# Designing a minibinder for a UspA domain-containing protein

The target is a UspA domain-containing protein from Actinomycetota bacterium.

Target sequence: MTTGNEPNLNEGSPRLTTFVVGVDVSPESLYSLDLAAAIGAPHDVKLVVVHVRTHPGSLGFTPGAAGEYEKSMHEVDDLVHVEVSKRLADYSGESTVVMRDGHVGHELLDVAEEVDADLVIIGHRSHGPVRDAILGSAAASTVHHSHRSVLVAIPPRVGD

Starting binder, 63 residues: MSKSYEERLEELRRKLEKRHERLAKEIEKDIDEIEDEELKRELRKELEEINRYFMDKIRRLRR

Backbone model:
């Protein structure tokens, strides 16, 4: 058995028991979920689906109005969670949905540490306000800071 | 399964956009009735900041 920060290359084949999957409202992120399920199904991998909400810095200024806008954002969260449940209805392994608040990359890697994930799966364009053509800031941060394998999901082009 | 996720997302986006516009107009009317000009200016500023935040979030639902 291996503990500590160093990789252990003397063990046998990698085990596939738990994946962490980042999702948000974007259809592209739901491809990440579909891909994670496809890869995990042969091994009955547990899918820990993480939805990270970014906090609004200014909502605390007007509590009454903030309450109405927060209700609208909860409707968005519900739509995403219903869709995740639908896509995983026939998934053979275990699955759970975890809600986090904060920075996407940081929260995904924290959950991955908590559950000892074998793989972290995230979409390439999710969560960025930046005009990225290649890799969104959340995906880049996750890849750069992870101590675990990361899979960046890229949907196939329509018509392929 | 009559509607795709993308269709449901667009429907929600439009619903929230209309709700937000209506809410902002109603709050602005209430602010207009305030006699204290300093408070009125402060509340309009806050409303504009919240409006900008939620319009940005709503537009991101298109992705």
């Amino acid at each position: 058995m291996t503990t500590g920060n160093e990789p252990n290359l003397n063990e046998g084949s990698p085990r596939l028991t738990t994946f962490v999957v980042g999702v948000d409202v974007s259809p592209e992120s739901l491809y990440s979920l579909d891909l994670a399920a496809a890869i995990g199904a042969p091994h009955d991998v547990k899918l820990v689906v993480v939805h990270v909400r970014t906090h609004p810095g200014s909502l605390g200024f007007t509590p009454g109005a903030a309450g109405e806008y927060e209700k609208s954002m909860h409707e968005v969260d519900d739509l995403v969670h219903v869709e995740v449940s639908k896509r995983l209805a026939d998934y053979s392994g275990e699955s759970t949905v975890v809600m986090r608040d904060g920075h996407v990359g940081h929260e995904l890697l924290d959950v991955a540490e908590e559950v000892d994930a074998d793989l972290v799966i995230i979409g390439h364009r999710s969560h960025g306000p930046v005009r990225d053509a290649i890799l969104g800031s959340a995906a880049a941060s996750t890849v750069h800071h992870s101590h675990r394998s990361v899979l960046v999901a890229i949907p196939p082009r329509v018509g392929d | 399964m009559s509607k795709s996720y993308e269709e449901r997302l667009e429907e929600l986006r439009r619903k929230l956009e209309k709700r937000h516009e209506r809410l902002a107009k109603e709050i602005e009317k209430d602010i207009d009735e305030i006699e204290d000009e300093e408070l009125k200016r402060e509340l309009r500023k806050e409303l504009e900041e919240i409006n900008r935040y939620f319009m940005d979030k709503i537009r991101r639902l298109r992705r």

All structures and mutation effects described here are computed predictions, not measurements.

## The binder's second helix

Hypothetically, would Tyr53Ala make the starting binder better or worse at binding?

Prediction: Neither. The starting design has no reliable modelled pose, so the tyrosine's contacts are unknown. Ala53 rests against the target's Pro56, but this brings no predicted gain, and the starting design remains the current lead.

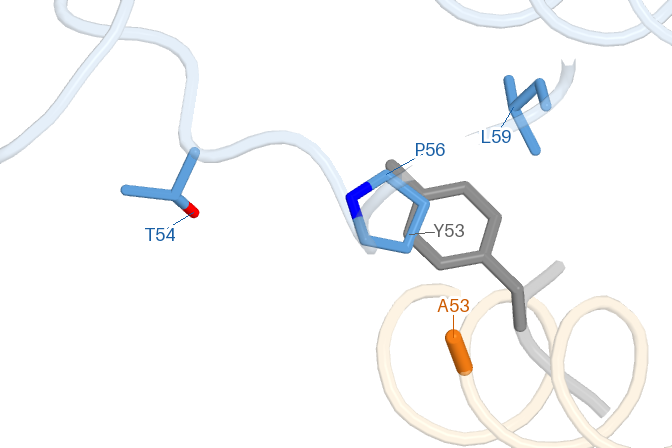
Tyr53Ala near the target's Thr54, Pro56 and Leu59, with the old side chain gray, the new one orange and target residues blue. Throughout, dashed lines are the polar contacts of just the one model drawn; only those that persist from model to model count as bonds in the text.

If we introduce Leu61Phe, does binding go down?

Prediction: Yes, it is expected to drop. Phenylalanine keeps this helix 2 position hydrophobic while adding a rigid ring. Neither version docks convincingly, so contacts cannot explain the loss. Leu61 stays.

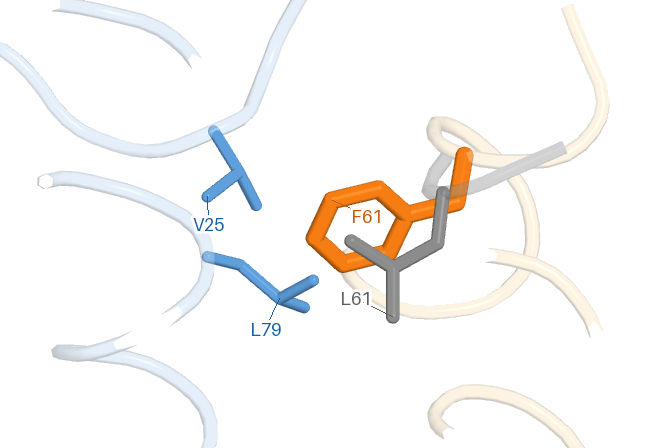
Leu61Phe with the target's Val25 and Leu79, the old binder overlaid on the new pose.

Is the Tyr53Lys/Phe54Leu/Arg63Leu version a better binder than the current lead?

Prediction: No, it is modelled as a poorer one. Helix 2 loses two aromatic rings and gains a positive charge, while the terminal residue turns hydrophobic. The pose remains uncertain, no single mutation can be blamed, and none is kept.

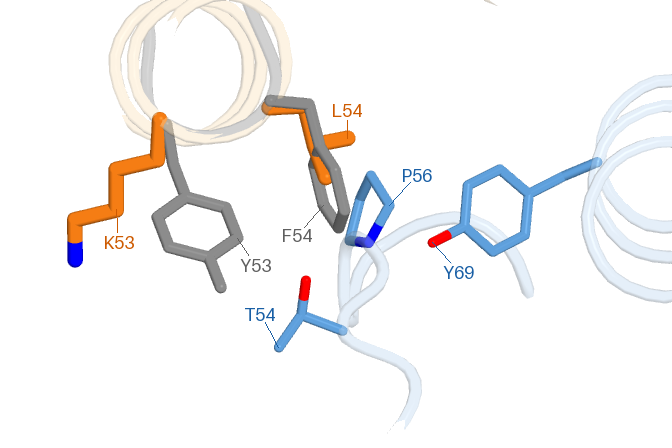
Tyr53Lys and Phe54Leu with the target's Thr54, Pro56 and Tyr69, the old binder overlaid on the new pose.

Is the Glu46Lys variant worse at binding than the current lead?

Prediction: No, they are comparable. The charge is reversed, and Lys46 lies against the target's Phe61. A lysine's hydrocarbon stem can suit an aromatic ring, but the contact yields no computed advantage and the mutation is dropped.

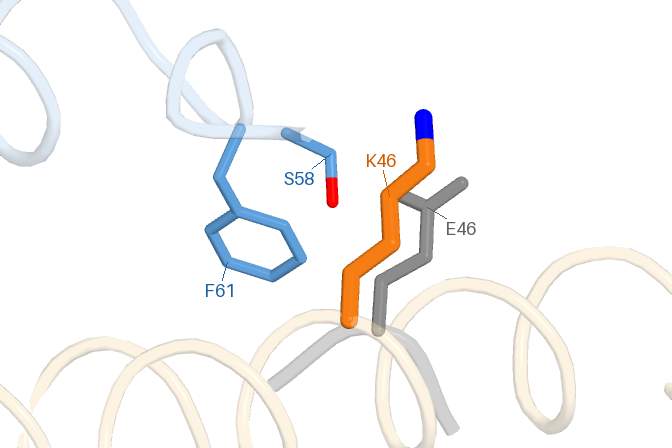
Glu46Lys with the target's Ser58 and Phe61, the old binder overlaid on the new pose.

Is Glu46Tyr likely to strengthen binding?

Prediction: No, it is probably neutral. An aromatic ring replaces the acid without settling the binder into a pose. Like lysine, tyrosine makes little difference here in this background, so Glu46 stays.

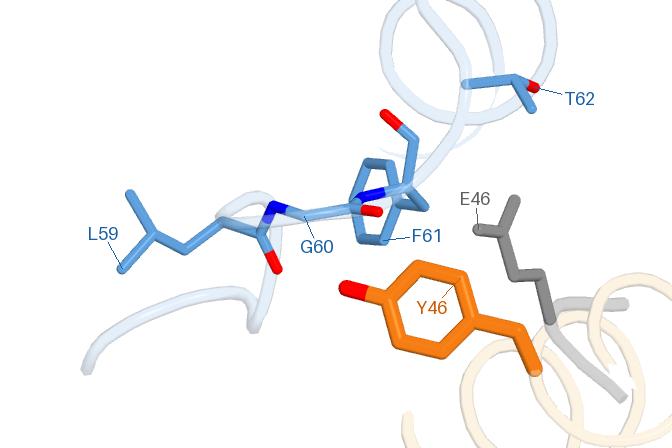
Glu46Tyr beside the target's Leu59, Gly60, Phe61 and Thr62.

## The first helix and its neighbor

Should we expect Glu6Trp to leave binding intact, or change it?

Prediction: Leave it intact. Tryptophan offers a broad hydrophobic surface near the start of helix 1, but the model finds no dependable placement with either residue. The mutation is not adopted.

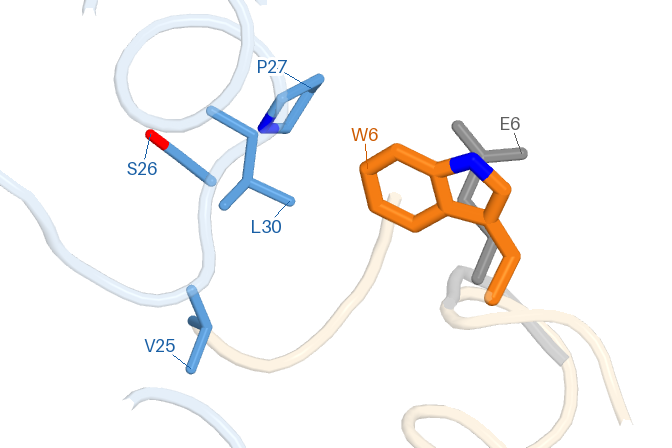
Glu6Trp near the target's Val25, Ser26, Pro27 and Leu30.

Hypothetically, would Lys29Glu/Tyr53Ala/Arg60Ala loosen the binder's hold on the target or tighten it?

Prediction: Neither. The variant reverses a charge on helix 1 and trims two large side chains from helix 2. Its docking is as unresolved as before, leaving no contacts to compare, and the current lead stands.

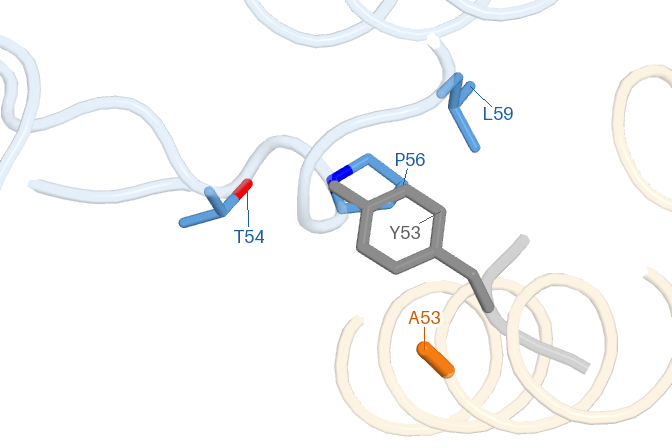
Tyr53Ala, one of this variant's mutations, with the target's Thr54, Pro56 and Leu59.

If we introduce Ile50Gly, does binding fall?

Prediction: No, it is expected to hold steady. Glycine removes a hydrophobic side chain and tends to loosen a helix. With no reliable pose before or after, there may simply be little interface to lose. Ile50 stays.

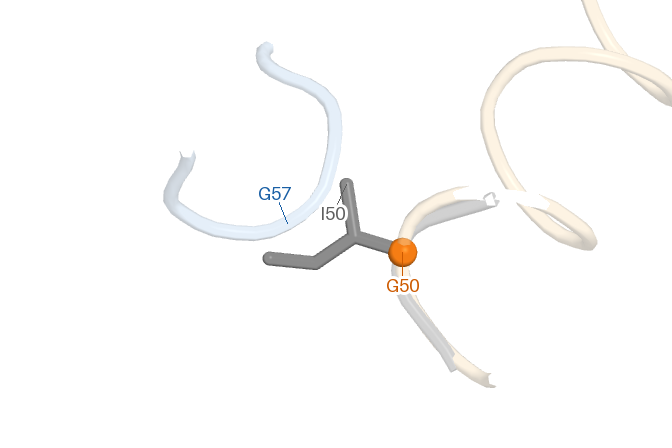
Ile50Gly with the target's Gly57, the old binder overlaid on the new pose.

Does the Lys15Tyr/Arg19Asp version bind better than the current lead?

Prediction: No, it is the poorer binder in the model. Two positive residues a turn apart on helix 1 become an aromatic and an acid. That could disfavor an acidic target surface, but no trustworthy contacts support the inference. Both mutations are discarded.

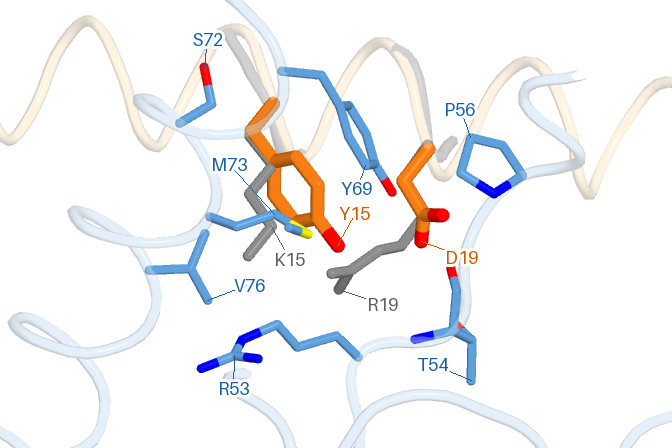
Lys15Tyr/Arg19Asp with target residues including Tyr69, Ser72, Met73 and Val76, the old binder overlaid on the new pose.

Is the Leu23Pro variant worse at binding than the current lead?

Prediction: Yes, worse. Neither version has a dependable pose. Proline lacks the backbone NH that a helix uses for hydrogen bonding, so a distorted helix 1 is a plausible cause. Leu23 stays.

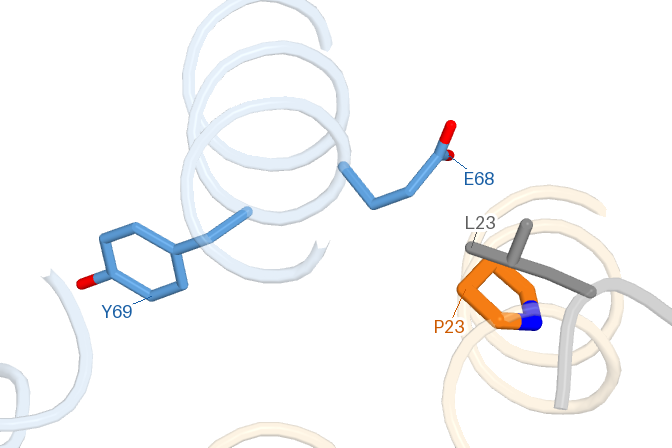
Leu23Pro near the target's Glu68 and Tyr69.

## Side chains along the two helices

Is Lys57Met likely to strengthen binding?

Prediction: Yes, likely. The binder now takes a defined pose, with Met57 on helix 2 just grazing the target's Val76. Methionine is long and flexible like lysine but uncharged, so it is probably easier to bury beside a hydrophobic residue. So light a contact hardly explains the gain alone, and removing the charge may let the surrounding surfaces meet. This variant becomes the current lead.

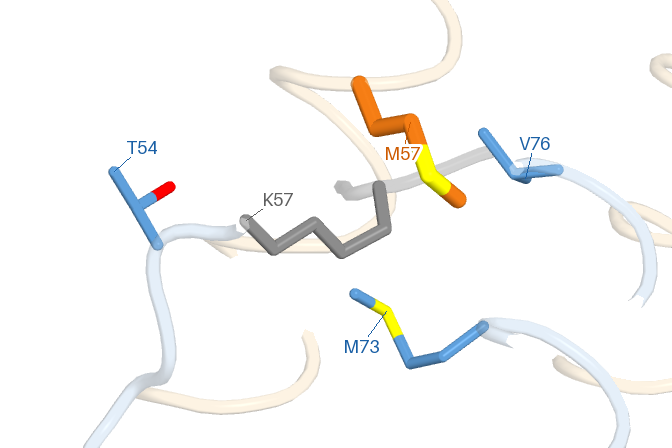
Lys57Met with the target's Thr54, Met73 and Val76.

Should we expect Arg19Gln to preserve binding, or change it?

Prediction: Change it, for the worse. In the current lead, Arg19 on helix 1 forms salt bridges with the target's Glu68 and Glu75, hydrogen-bonds to Ser72, and lies against the like-charged Lys71. With glutamine, the pose becomes uncertain. The shorter, neutral side chain cannot form salt bridges, whose value apparently outweighs any repulsion from Lys71. Arg19 stays.

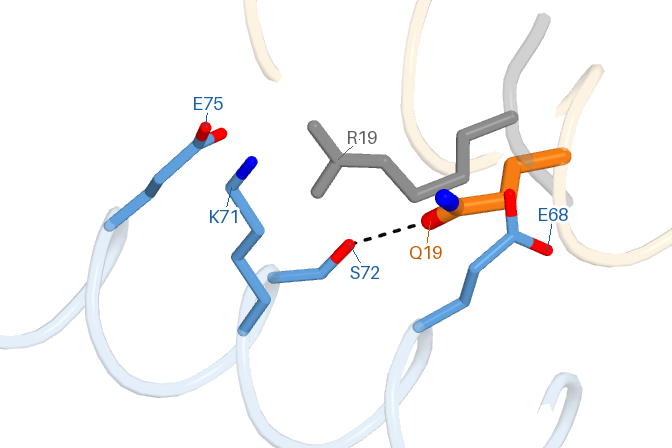
Arg19Gln with the target's Glu68, Lys71, Ser72 and Glu75.

Hypothetically, would Met1Pro/Tyr5Phe make this binder worse at binding the target, or better?

Prediction: Worse. The binder's Met1 has no steady target contact, whereas Tyr5 hydrogen-bonds to the backbone of the target's Val25 and nestles against Leu30, Leu79 and Glu83. The variant has no clear pose. Phenylalanine lacks tyrosine's hydroxyl, making the lost hydrogen bond the likelier cause, though the mutations are not separated. Neither is kept.

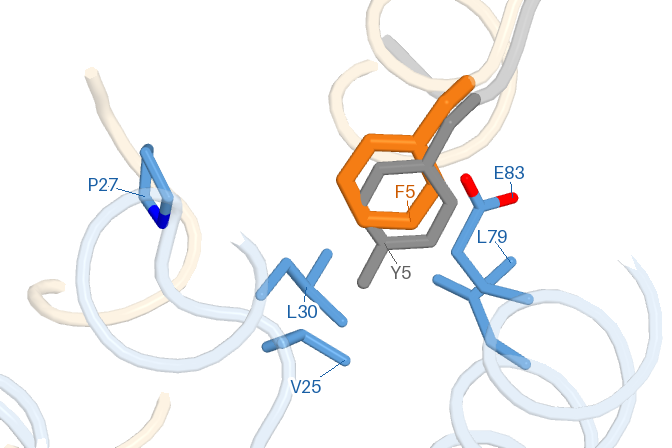
Tyr5Phe with the target's Val25, Pro27, Leu30, Leu79 and Glu83.

If we introduce Tyr5Phe/Glu46Lys/Ile50Gly, does binding go down?

Prediction: Yes, it is expected to drop sharply. Tyr5 again loses its hydroxyl, while Glu46 and Ile50, which both lean on the target's Phe61, are replaced. No reliable pose survives. The two helix 2 mutations were each neutral in the starting design, but there are now contacts to lose. Disturbing separate patches together may explain the large decline, and the variant is dropped.

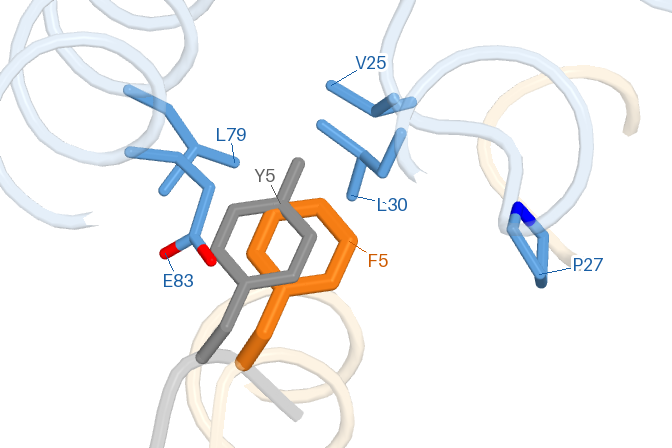
Tyr5Phe, one of this variant's mutations, with the target's Val25, Pro27, Leu30, Leu79 and Glu83.

Is the Lys15Tyr/Glu46His/Arg60Ala version a better binder than the current lead?

Prediction: No, it is modelled as poorer. In the current lead, Lys15 forms a salt bridge with the target's Glu75, Arg60 forms another with Asp24, and Glu46 touches Phe61. The variant cannot be placed reliably. Neither tyrosine nor alanine can pair charges with an acid, a plausible cause, although histidine may also contribute. None is carried forward.

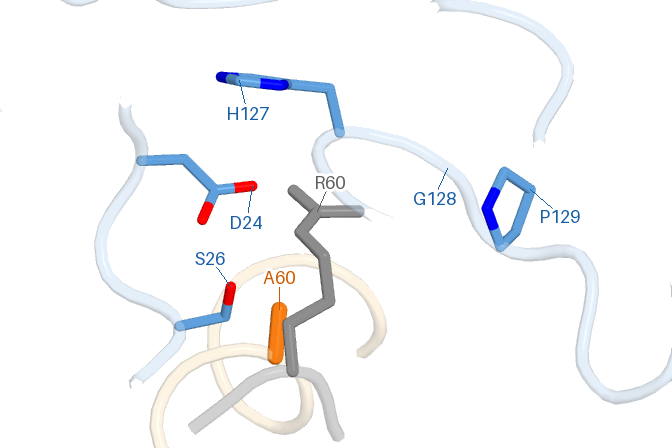
Arg60Ala with the target's Asp24, Ser26, His127, Gly128 and Pro129, the variant overlaid on the earlier design's pose.

Is the Leu12Arg/Leu23Phe/Asp30Ser variant worse at binding than the current lead?

Prediction: Yes, worse. Along helix 1, Leu12 sits against the target's Glu75, Val76 and Leu79, Leu23 meets Glu68, and Asp30 only brushes Thr62. The variant loses this defined pose. Forcing a charged arginine against valine and leucine seems the likeliest problem, though it is not tested alone. The current lead stands.

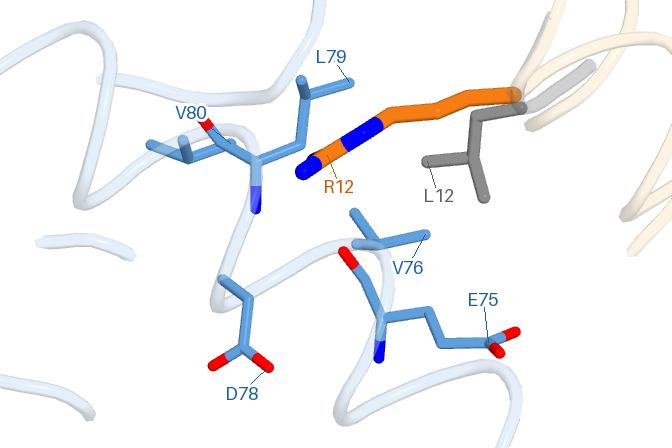
Leu12Arg with the target's Glu75, Val76, Asp78, Leu79 and Val80, the variant overlaid on the earlier design's pose.

## Around the target's Pro56 and Phe61

Is Ile27Leu/Glu46Asn/Ile50Phe likely to strengthen binding?

Prediction: Yes, and by a large margin. All three original side chains rest on the target's Phe61, with Ile27 also reaching Ala65. Afterwards, Phe50 packs against both Phe61 and Ala65, while Leu27 only skims Thr62 and Ala65, and Asn46 lightly touches Gly60 and Phe61. A larger aromatic side chain plausibly covers this hydrophobic patch better, but the credit belongs to the three mutations together.

The interface also shifts elsewhere. The binder's Met57 gains contacts with the target's Tyr69 and Ser72, and Tyr53 reaches Leu59. Meanwhile, the binder's Arg22 loses its salt bridge to Glu68, and Leu43 leaves Phe61. This variant becomes the current lead.

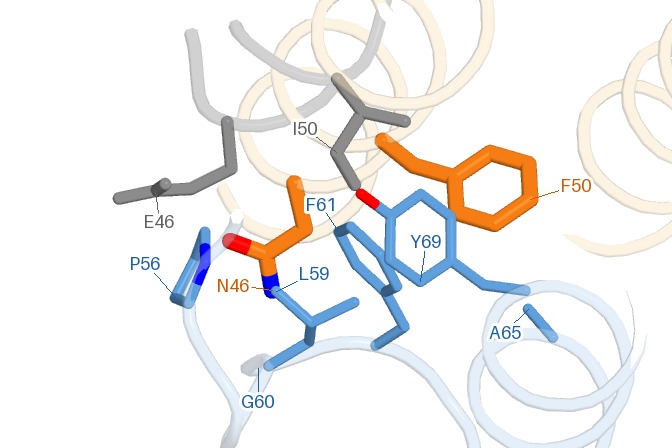
Glu46Asn and Ile50Phe with the target's Pro56, Leu59, Gly60, Phe61, Ala65 and Tyr69.

Should we expect Tyr53Ala/Arg63Gln to leave binding intact, or change it?

Prediction: Change it, for the better. Tyr53 lies against the target's Pro56, Leu59 and Tyr69, and the smaller Ala53 keeps Pro56 and Tyr69. At the binder's tail, Gln63 settles onto the target's Pro27, which Arg63 barely reached. Less bulk and a neutral terminal side chain may allow a closer fit. Tyr53Ala alone was neutral in the starting design, so the gain could come from Arg63Gln, the new background or both. Both mutations are kept.

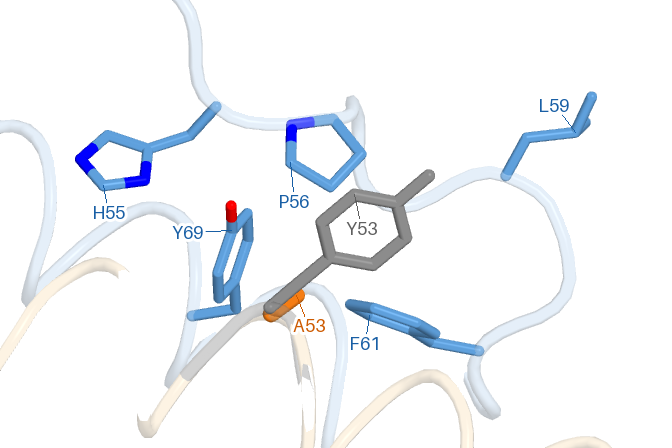
Tyr53Ala with the target's His55, Pro56, Leu59, Phe61 and Tyr69.

## What the target wants from a binder

The best design carries Ile27Leu/Glu46Asn/Ile50Phe/Tyr53Ala/Lys57Met/Arg63Gln. It has a confidently modelled interface and is predicted to bind far better than the starting design.

Final binder: MSKSYEERLEELRRKLEKRHERLAKELEKDIDEIEDEELKRELRKNLEEFNRAFMDMIRRLRQ

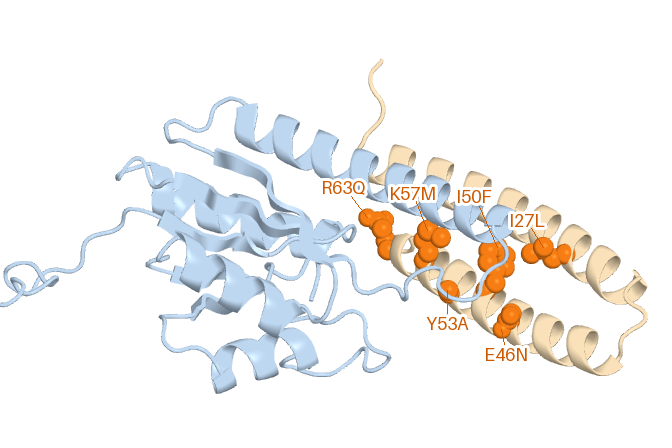
The final complex, with the target pale blue, the binder pale orange and side chains that differ from the start as orange spheres.

On helix 1, the predictions favor hydrophobic packing bordered by positive charges. The binder's Tyr5 hydrogen-bonds to the target's Val25 backbone and sits among Pro27, Leu30, Leu79 and Glu83. Leucines at binder positions 9, 12, 16 and 23 continue the packing, with Leu12 against the target's Val76 and Leu79. The binder's Lys15 and Arg19 pair with Glu75, and Arg8 with Glu83. Of these charges, only Arg19 is tested alone.

On helix 2, they favor mostly uncharged side chains of fitting size. The binder's Phe50 covers the target's Phe61 and Ala65, and a small Ala53 suffices against Pro56 and Tyr69. Its Phe54 meets Tyr69 and Ser72, while Met57, the only mutation predicted to help on its own, spans Tyr69, Ser72, Met73 and Val76. The binder's Leu61 rests on Val25 and Val76. Polar residues finish the edges, with Asn46 hydrogen-bonding to the target's Gly60 backbone, Arg60 to Thr54, and Gln63 lying on Pro27.

The predictions argue against lysine at binder position 57, losing the arginine at 19, proline at 23 and phenylalanine at 61, though the last two are tested only without a reliable pose. More tentatively, because the evidence comes from combined mutations, they disfavor removing Tyr5's hydroxyl, placing a charge at 12, giving up the positive charges at 15 and 60, or stripping the side chain from 50 once it contacts the target.